The starting design was a 73-residue helical minibinder that laid its first two helices against a DUF493 domain-containing protein from Campylobacterales.

Target sequence: MVDLNKEKLKLDYPCSWVYKIVILQDDNAKKIVKDVLGGRTHTLKASKTSKKGKFASFNIDLIVHNDEDRTYLYEILGKHSQIKMVL

Starting binder sequence: SDDDFEELLFLIVEVFAEFSKAAGESSSDTYRKIIEDRKQNAKRAFRKFLKQSGGGSSAEAFAKFQRFLERFD

Predicted starting complex, target first:
């Protein structure tokens, strides 16, 4: 018996996906996300701030079409110099 | 710096509390796999952050972060 259930994450595409990004509180999340995503349809919502307020997290909700699309978006978000983390 | 680490750790804890609540409500096997994928992403991001920050107290900071993630089942 081949155990395929131990494999990597598999999603039923197209589907909603949320990227959480962390930036400095004083930076402009809308501009940063527009720089990365351009005209790609999404919603952007503020989420949490760090205890002393230096960092803030934002949720980016959009439709992803396949594993390559989801992975690519993760990579380009992670490469932006003002995005400290992508979760 | 250690202050930046504590600030980021605070945010990551809050973010994963949200993920854990959603996973418990869903009970979906797919949702558990999504949470594990996000844990791996967080580890990579945090390790990269610590490396860029010069790394002096990094081992303790990373260990604290890993212990936090292990509490998510």
């Amino acid at each position: 018996m081949v155990d395929l259930n131990k494999e990597k994450l598999k999603l039923d595409y197209p589907c909603s996906w949320v990227y959480k990004i962390v930036i400095l509180q004083d930076d402009n999340a809308k501009k940063i996300v527009k720089d990365v995503l351009g005209g790609r349809t999404h919603t952007l919502k503020a989420s949490k701030t760090s205890k002393k307020g230096k960092f803030a997290s934002f949720n980016i909700d959009l439709i992803v079409h396949n594993d390559e699309d989801r992975t690519y978006l993760y990579e380009i978000l992670g490469k932006h110099s003002q995005i400290k983390m992508v979760l | 710096s250690d202050d930046d680490f504590e600030e980021l750790l605070f945010l990551i804890v809050e973010v994963f509390a949200e993920f854990s609540k959603a996973a418990g409500e869903s009970s979906s096997d797919t949702y558990r796999k999504i949470i594990e994928d996000r844990k791996q992403n967080a580890k990579r991001a945090f390790r990269k952050f610590l490396k860029q920050s010069g790394g002096g107290s990094s081992a303790e900071a990373f260990a604290k972060f890993q212990r936090f993630l292990e509490r998510f089942d």

Helix 1 lay across the target's strands, with the binder's Leu11 among target Val22, Phe55 and their neighbors, and the binder's Glu7 hydrogen bonding to the target's Ser50 to Lys54 loop. Helix 2 stretched from target Leu9 and Trp17 to Met85. All structures and binding effects described here were computed, and none was measured. Each round mutated the parent, meaning the best design so far.

Round 1 tried E7K + A45L, best thought of as neutral for predicted binding. Reversing the charge at binder position 7 removed its hydrogen bonds to the target loop, and the pose shifted, bringing the lysine against target Phe55, Lys84 and Met85. Leu45 touched target Met85, as alanine had. The new arrangement may have offset the lost bonds, and the parent stayed.

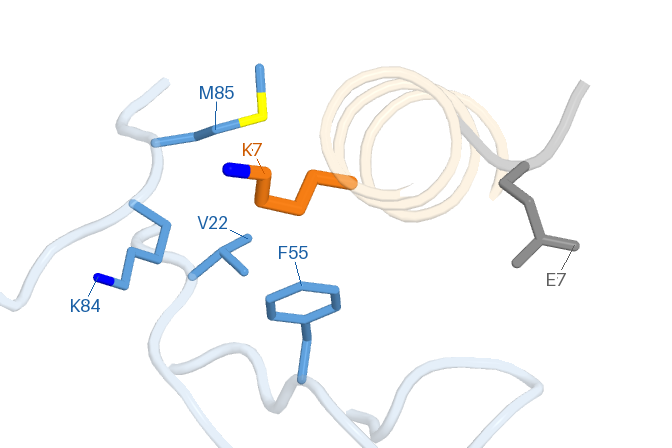
E7K near target Phe55, Lys84 and Met85, with the old binder laid onto the new pose, the old side chain gray, the new one orange and target residues blue. Each close-up shows one of several predicted models, with close polar atoms joined by dashes; the description keeps to bonds found in a majority of the models.

In round 2, L8M seemed to favor complex formation strongly in the prediction, relative to the parent. Leucine at this helix 1 position had reached only target Phe55, whereas methionine also reached Val22 and Met85. Its longer, flexible side chain probably filled the hydrophobic space between them better. This design became the parent.

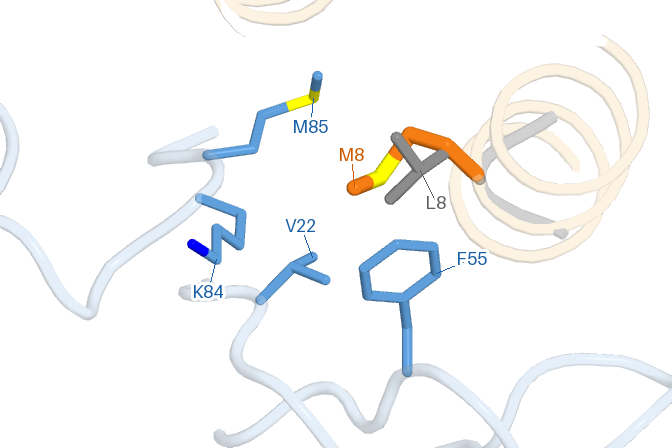
L8M among target Val22, Phe55, Lys84 and Met85.

The E18T + K33L variant of round 3 was predicted to bind about as well as the parent, which stayed. The binder's Glu18 had formed salt bridges with target Lys20 and Lys48 and a hydrogen bond with Ser47; threonine only grazed the lysines. Leu33 still rested on target Glu7 and Leu9 but lost a hydrogen bond to the Lys6 backbone. These polar contacts looked dispensable, perhaps because water competes for them.

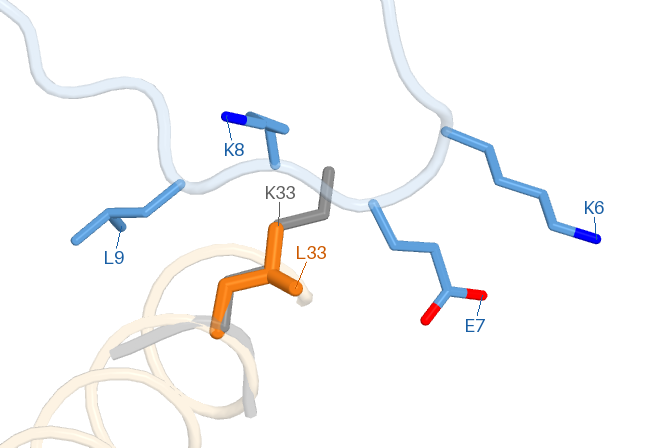
K33L beside target residues Lys6 to Leu9.

With E25K in place in round 4, the binder matched the parent in predicted binding. Neither side chain at this loop position made steady contact with the target, which may be why the charge reversal mattered little. It was not kept.

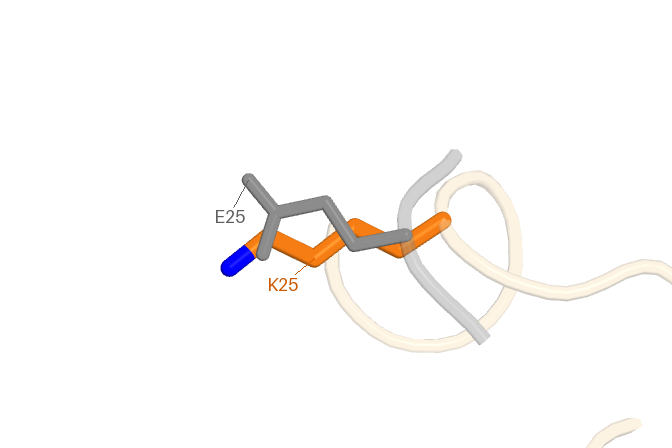
E25K, with no target residue close enough to be drawn.

Round 5 brought R38Y + F68M, a predicted downgrade to binding, and was dropped. The binder's Arg38 had rested on target Trp17 while hydrogen bonding to the backbones of Val18 and Leu87. Tyrosine kept the Trp17 and Val18 contacts and touched Lys20, but lost the Leu87 bond. Binder position 68, in helix 3, had no steady target contact before or after.

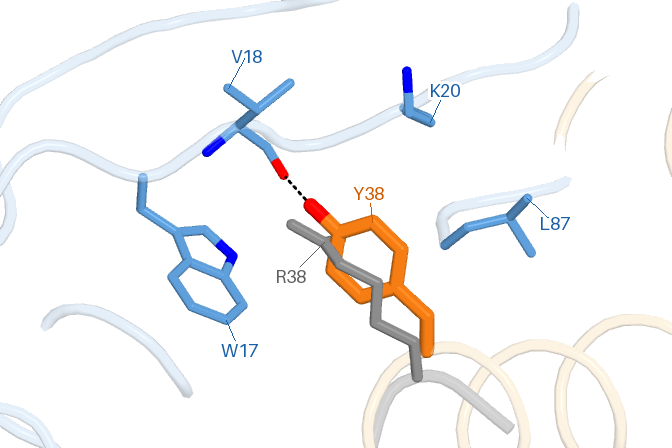
R38Y near target Trp17, Val18, Lys20 and Leu87.

In round 6, E18M + F49Y appeared to disfavor the modelled complex and was set aside. Met18 gave up glutamate's polar contacts and only brushed target Lys48. The binder's Phe49, in helix 2, had lain on target Phe55 and Met85; tyrosine traded Phe55 for Lys84. Because losing Glu18 had been tolerated in round 3, suspicion fell on the tyrosine, though neither mutation was isolated.

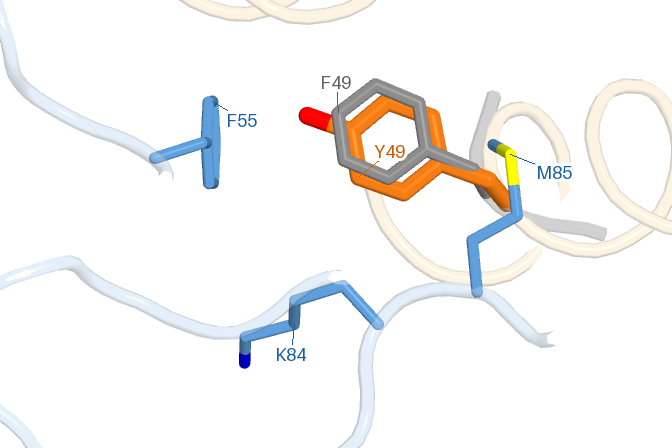
F49Y near target Phe55, Lys84 and Met85.

Round 7 tested R38Y alone, and this variant was predicted to bind much worse than the parent. Tyrosine still bonded to the target's Val18 backbone and touched Lys20 and Leu87, but lost both the Trp17 packing and the Leu87 hydrogen bond. Arginine's flexible stem and multiple donors probably suited this site better than a rigid ring. The contacts did not settle why round 5 had been milder, and the parent stayed.

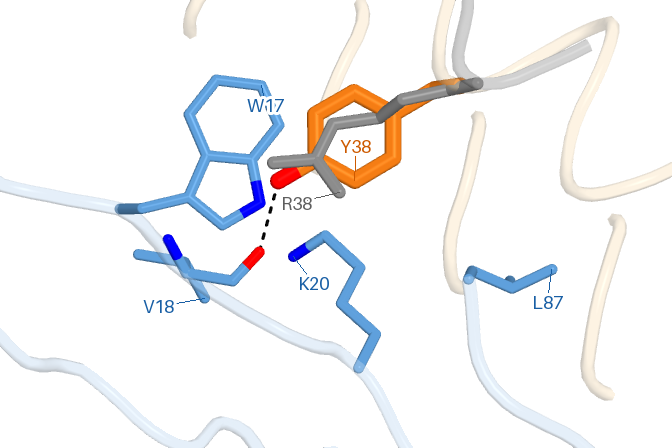
R38Y alone, with target Trp17, Val18, Lys20 and Leu87.

With L11F + F19V in round 8, the binder underperformed the parent in predicted binding and was discarded. Phe11 retained leucine's partners and added target Ser57, while the smaller Val19 still touched target Lys20. Crowding at position 11 or thinner packing at 19 could have been responsible. Touching more residues did not guarantee a better fit.

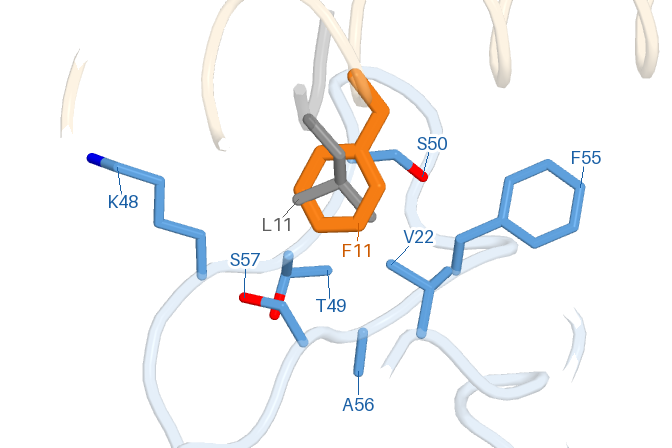
L11F among target Val22, Lys48, Phe55 and Ser57.

Round 9's F49E amounted to a large downgrade in predicted binding and was rejected. Glutamate still touched target Met85 but lost Phe55, and the binder's Met8 lost contact with target Val22. Placing a charge against this hydrophobic patch was probably costly, since a carboxylate sheds its water reluctantly.

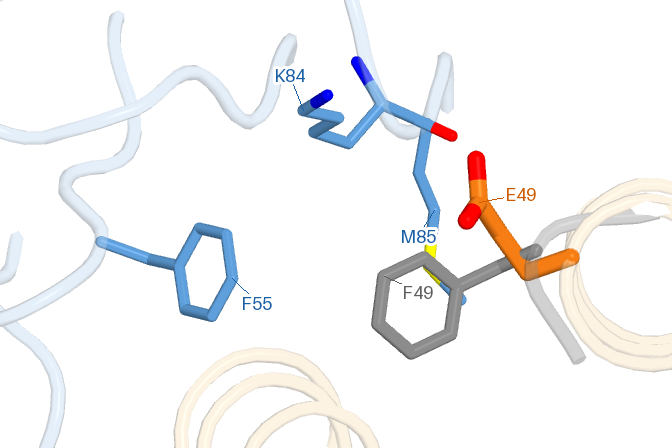
F49E beside target Phe55, Lys84 and Met85.

In round 10, E18D seemed to leave predicted complex formation unaffected, so the parent stayed. The shorter aspartate kept the salt bridges to target Lys20 and Lys48 but lost the Ser47 hydrogen bond. Exact reach apparently mattered little here.

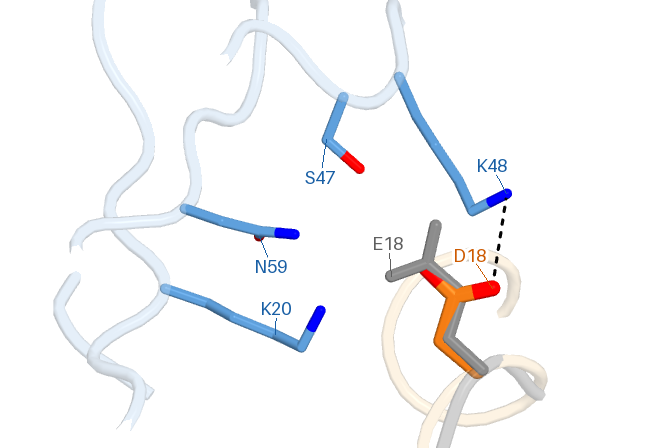
E18D near target Lys20, Ser47 and Lys48.

The L11N + D37W variant of round 11 was expected to bind worse and was not kept. Asn11 hydrogen bonded to target Ser57 but, of leucine's broad packing, retained only Val22. Trp37 exchanged aspartate's salt bridge with target Arg70 for contact with Trp17 and Tyr74, while staying on Leu9. Either loss could have outweighed the gains.

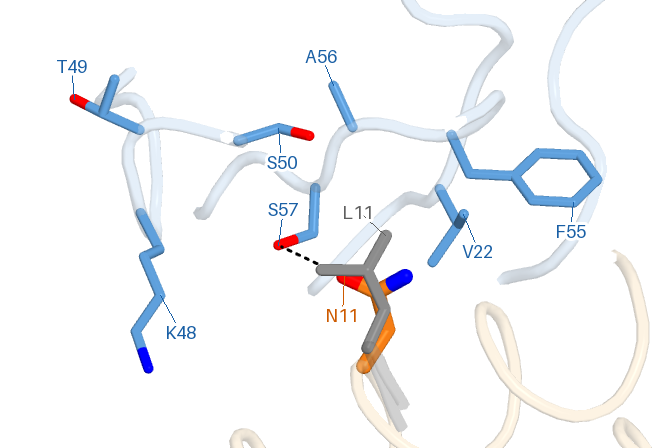
L11N among target Val22, Lys48, Phe55 and Ser57.

With F46L + F49T in round 12, the binder fell far short of the parent in predicted binding and was dropped. Both phenylalanines had covered target Met85. Leu46 made no steady target contact, and Thr49 just skimmed Met85 and lost Phe55. Shrinking the pair probably left this hydrophobic surface poorly covered.

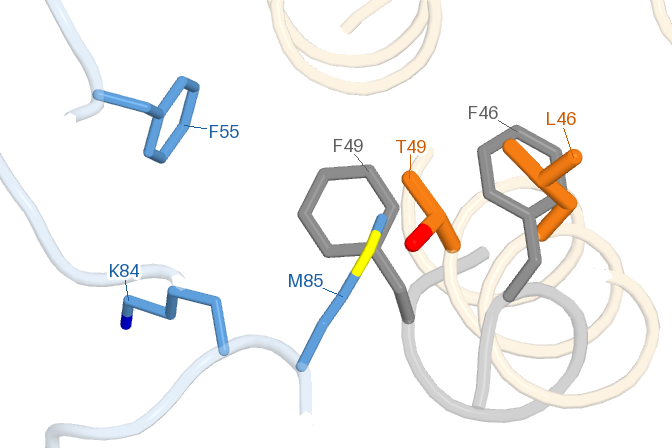
F46L and F49T near target Phe55, Lys84 and Met85.

Round 13 tried M8H, a severe predicted downgrade to binding, and the parent stayed. Methionine had spanned target Val22, Phe55 and Met85, but the histidine variant could not be placed reliably, so its contacts were unknown. A polar, rigid ring was plausibly a poor match for this greasy site.

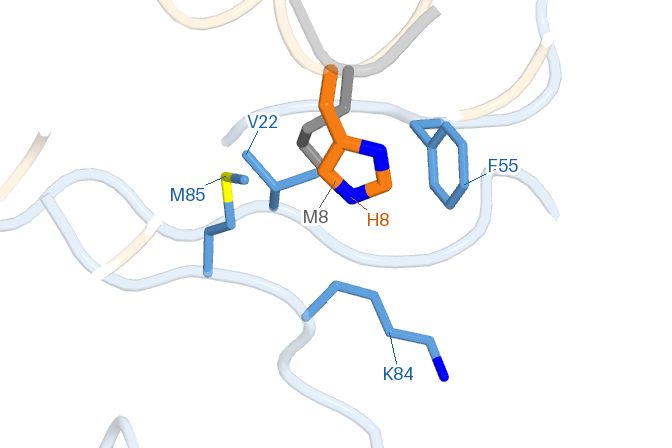
M8H with target Val22, Phe55, Lys84 and Met85.

In round 14, V15I + Q40R seemed to favor the modelled complex over the parent's. Ile15 touched target Lys20 and Leu87 just as valine had, and neither side chain at binder position 40 contacted the target steadily. Isoleucine's extra carbon may have tightened the packing, but the contacts did not show which mutation helped. Both were carried into the new parent.

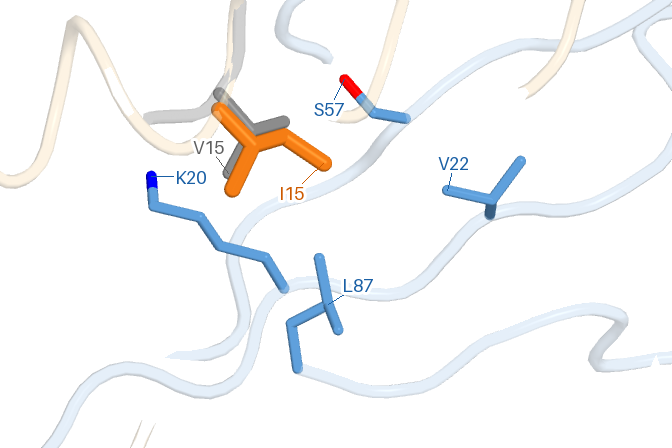
V15I near target Lys20, Val22 and Leu87.

The F10W + F19E variant of round 15 was predicted to bind worse and was discarded. Trp10 stayed on target Ser50 and Lys51, and Glu19 stayed on Lys20 without forming a salt bridge. Meanwhile the binder's Glu18 lost its bonds to target Lys20 and Ser47. The added acid may have disturbed its neighbor, though tryptophan's bulk could also have contributed.

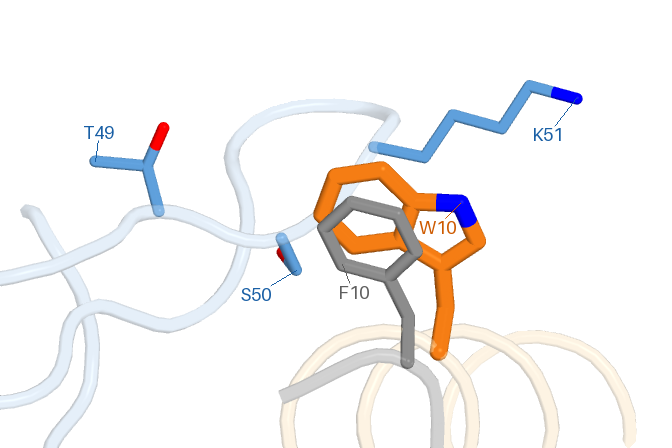
F10W beside target Thr49, Ser50 and Lys51.

With K33Q in round 16, the binder matched the parent in predicted binding, and the parent stayed. Glutamine kept contact with target Leu9, lost Glu7 and hydrogen bonded to the Lys10 backbone. As in round 3, this position seemed not to need its charge.

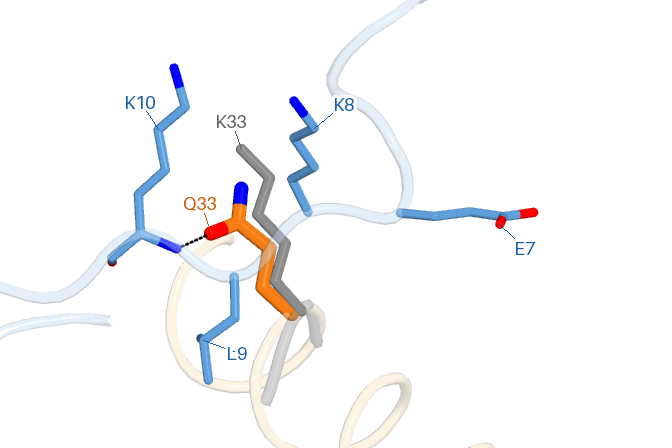
K33Q beside target residues Glu7 to Lys10.

Round 17's T30W + R38F was a large predicted downgrade to binding and was rejected. Trp30 settled on target Leu9, which threonine had only grazed. Phe38 touched target Leu87 but lost arginine's Trp17 packing and its hydrogen bond to the Val18 backbone, which a phenyl ring cannot supply. Round 7 made position 38 the likelier cause, although Trp30 was never tested alone.

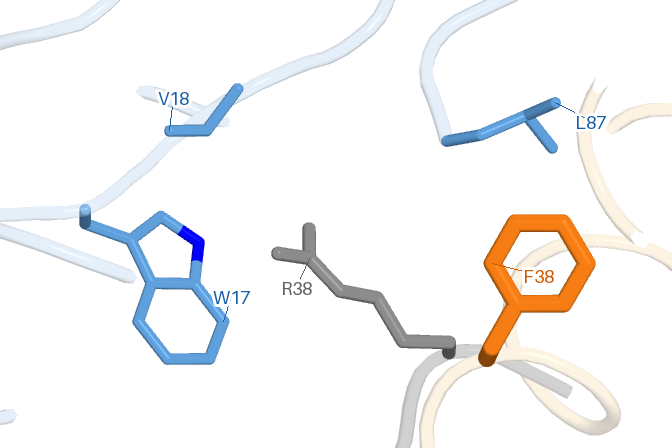
R38F near target Trp17, Val18 and Leu87.

In round 18, L11W seemed to disfavor predicted complex formation strongly and was not kept. Tryptophan reached target Ser57 but lost Phe55, and the binder's neighboring Phe10 came off target Ser50. The site probably could not fit so large a ring comfortably, consistent with the phenylalanine variant in round 8.

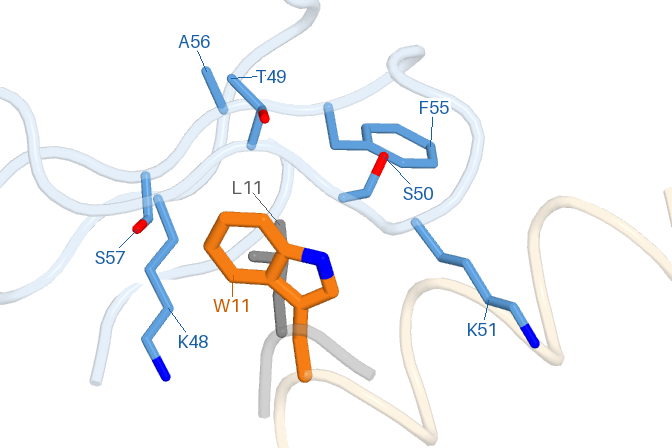
L11W among target Lys48, Ser50, Phe55 and Ser57.

The E25K + A45S variant of round 19 was predicted to bind better and became the parent. Lys25 again had no steady target contact. Ser45 kept alanine's contact with target Met85 and added a hydrogen bond to the Val86 backbone. Elsewhere, the binder's Phe16 and Ala42 met target Leu87, and its Arg38 bonded to target Tyr74. Since E25K alone had been neutral on an earlier parent, serine was the likelier contributor.

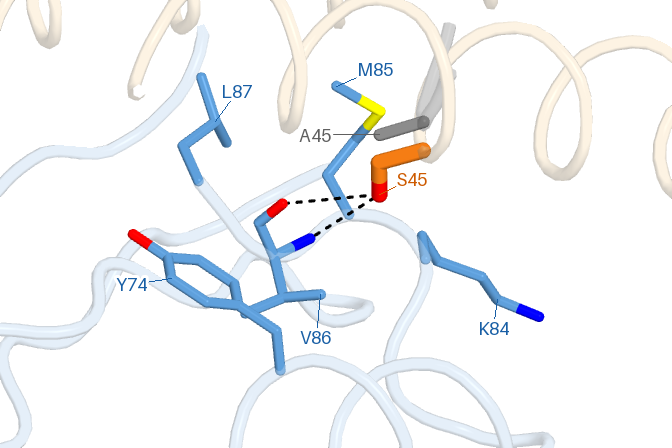
A45S near target Tyr74, Met85, Val86 and Leu87.

That design was the best overall, carrying L8M + V15I + E25K + Q40R + A45S. It was predicted to bind far better than the start, with a confidently modelled interface.

Final binder sequence: SDDDFEEMLFLIVEIFAEFSKAAGKSSSDTYRKIIEDRKRNAKRSFRKFLKQSGGGSSAEAFAKFQRFLERFD

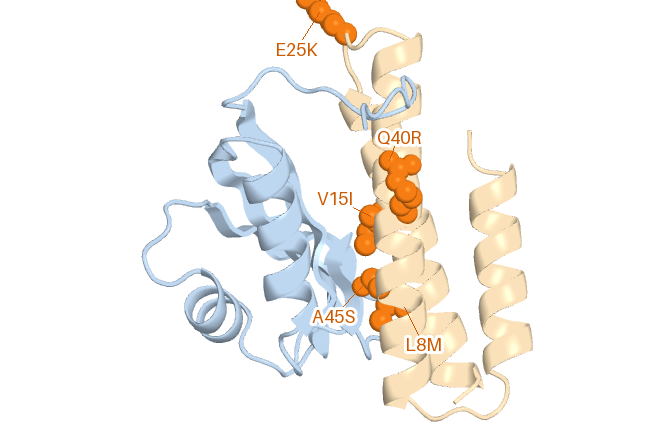
The whole final complex, with the target pale blue, the binder pale orange and the side chains that differ from the start as orange spheres.

For this target, the predictions favor well-fitted hydrophobic cover over its Val22, Phe55 and Met85: flexible methionine at binder position 8, medium-sized leucine at 11, and phenylalanines at 49 and probably 46. They also favor arginine at 38, lying on target Trp17 and bonding to the backbone nearby. Isoleucine at 15 and a small hydrogen-bonding serine at 45 look useful, though each arrived with another mutation. Binder positions 18, 25 and 33 appear more forgiving. The changes to avoid are histidine at 8, a charge at 49, shrinking both phenylalanines, an aromatic ring at 38, and a bulky ring or probably a polar side chain at 11.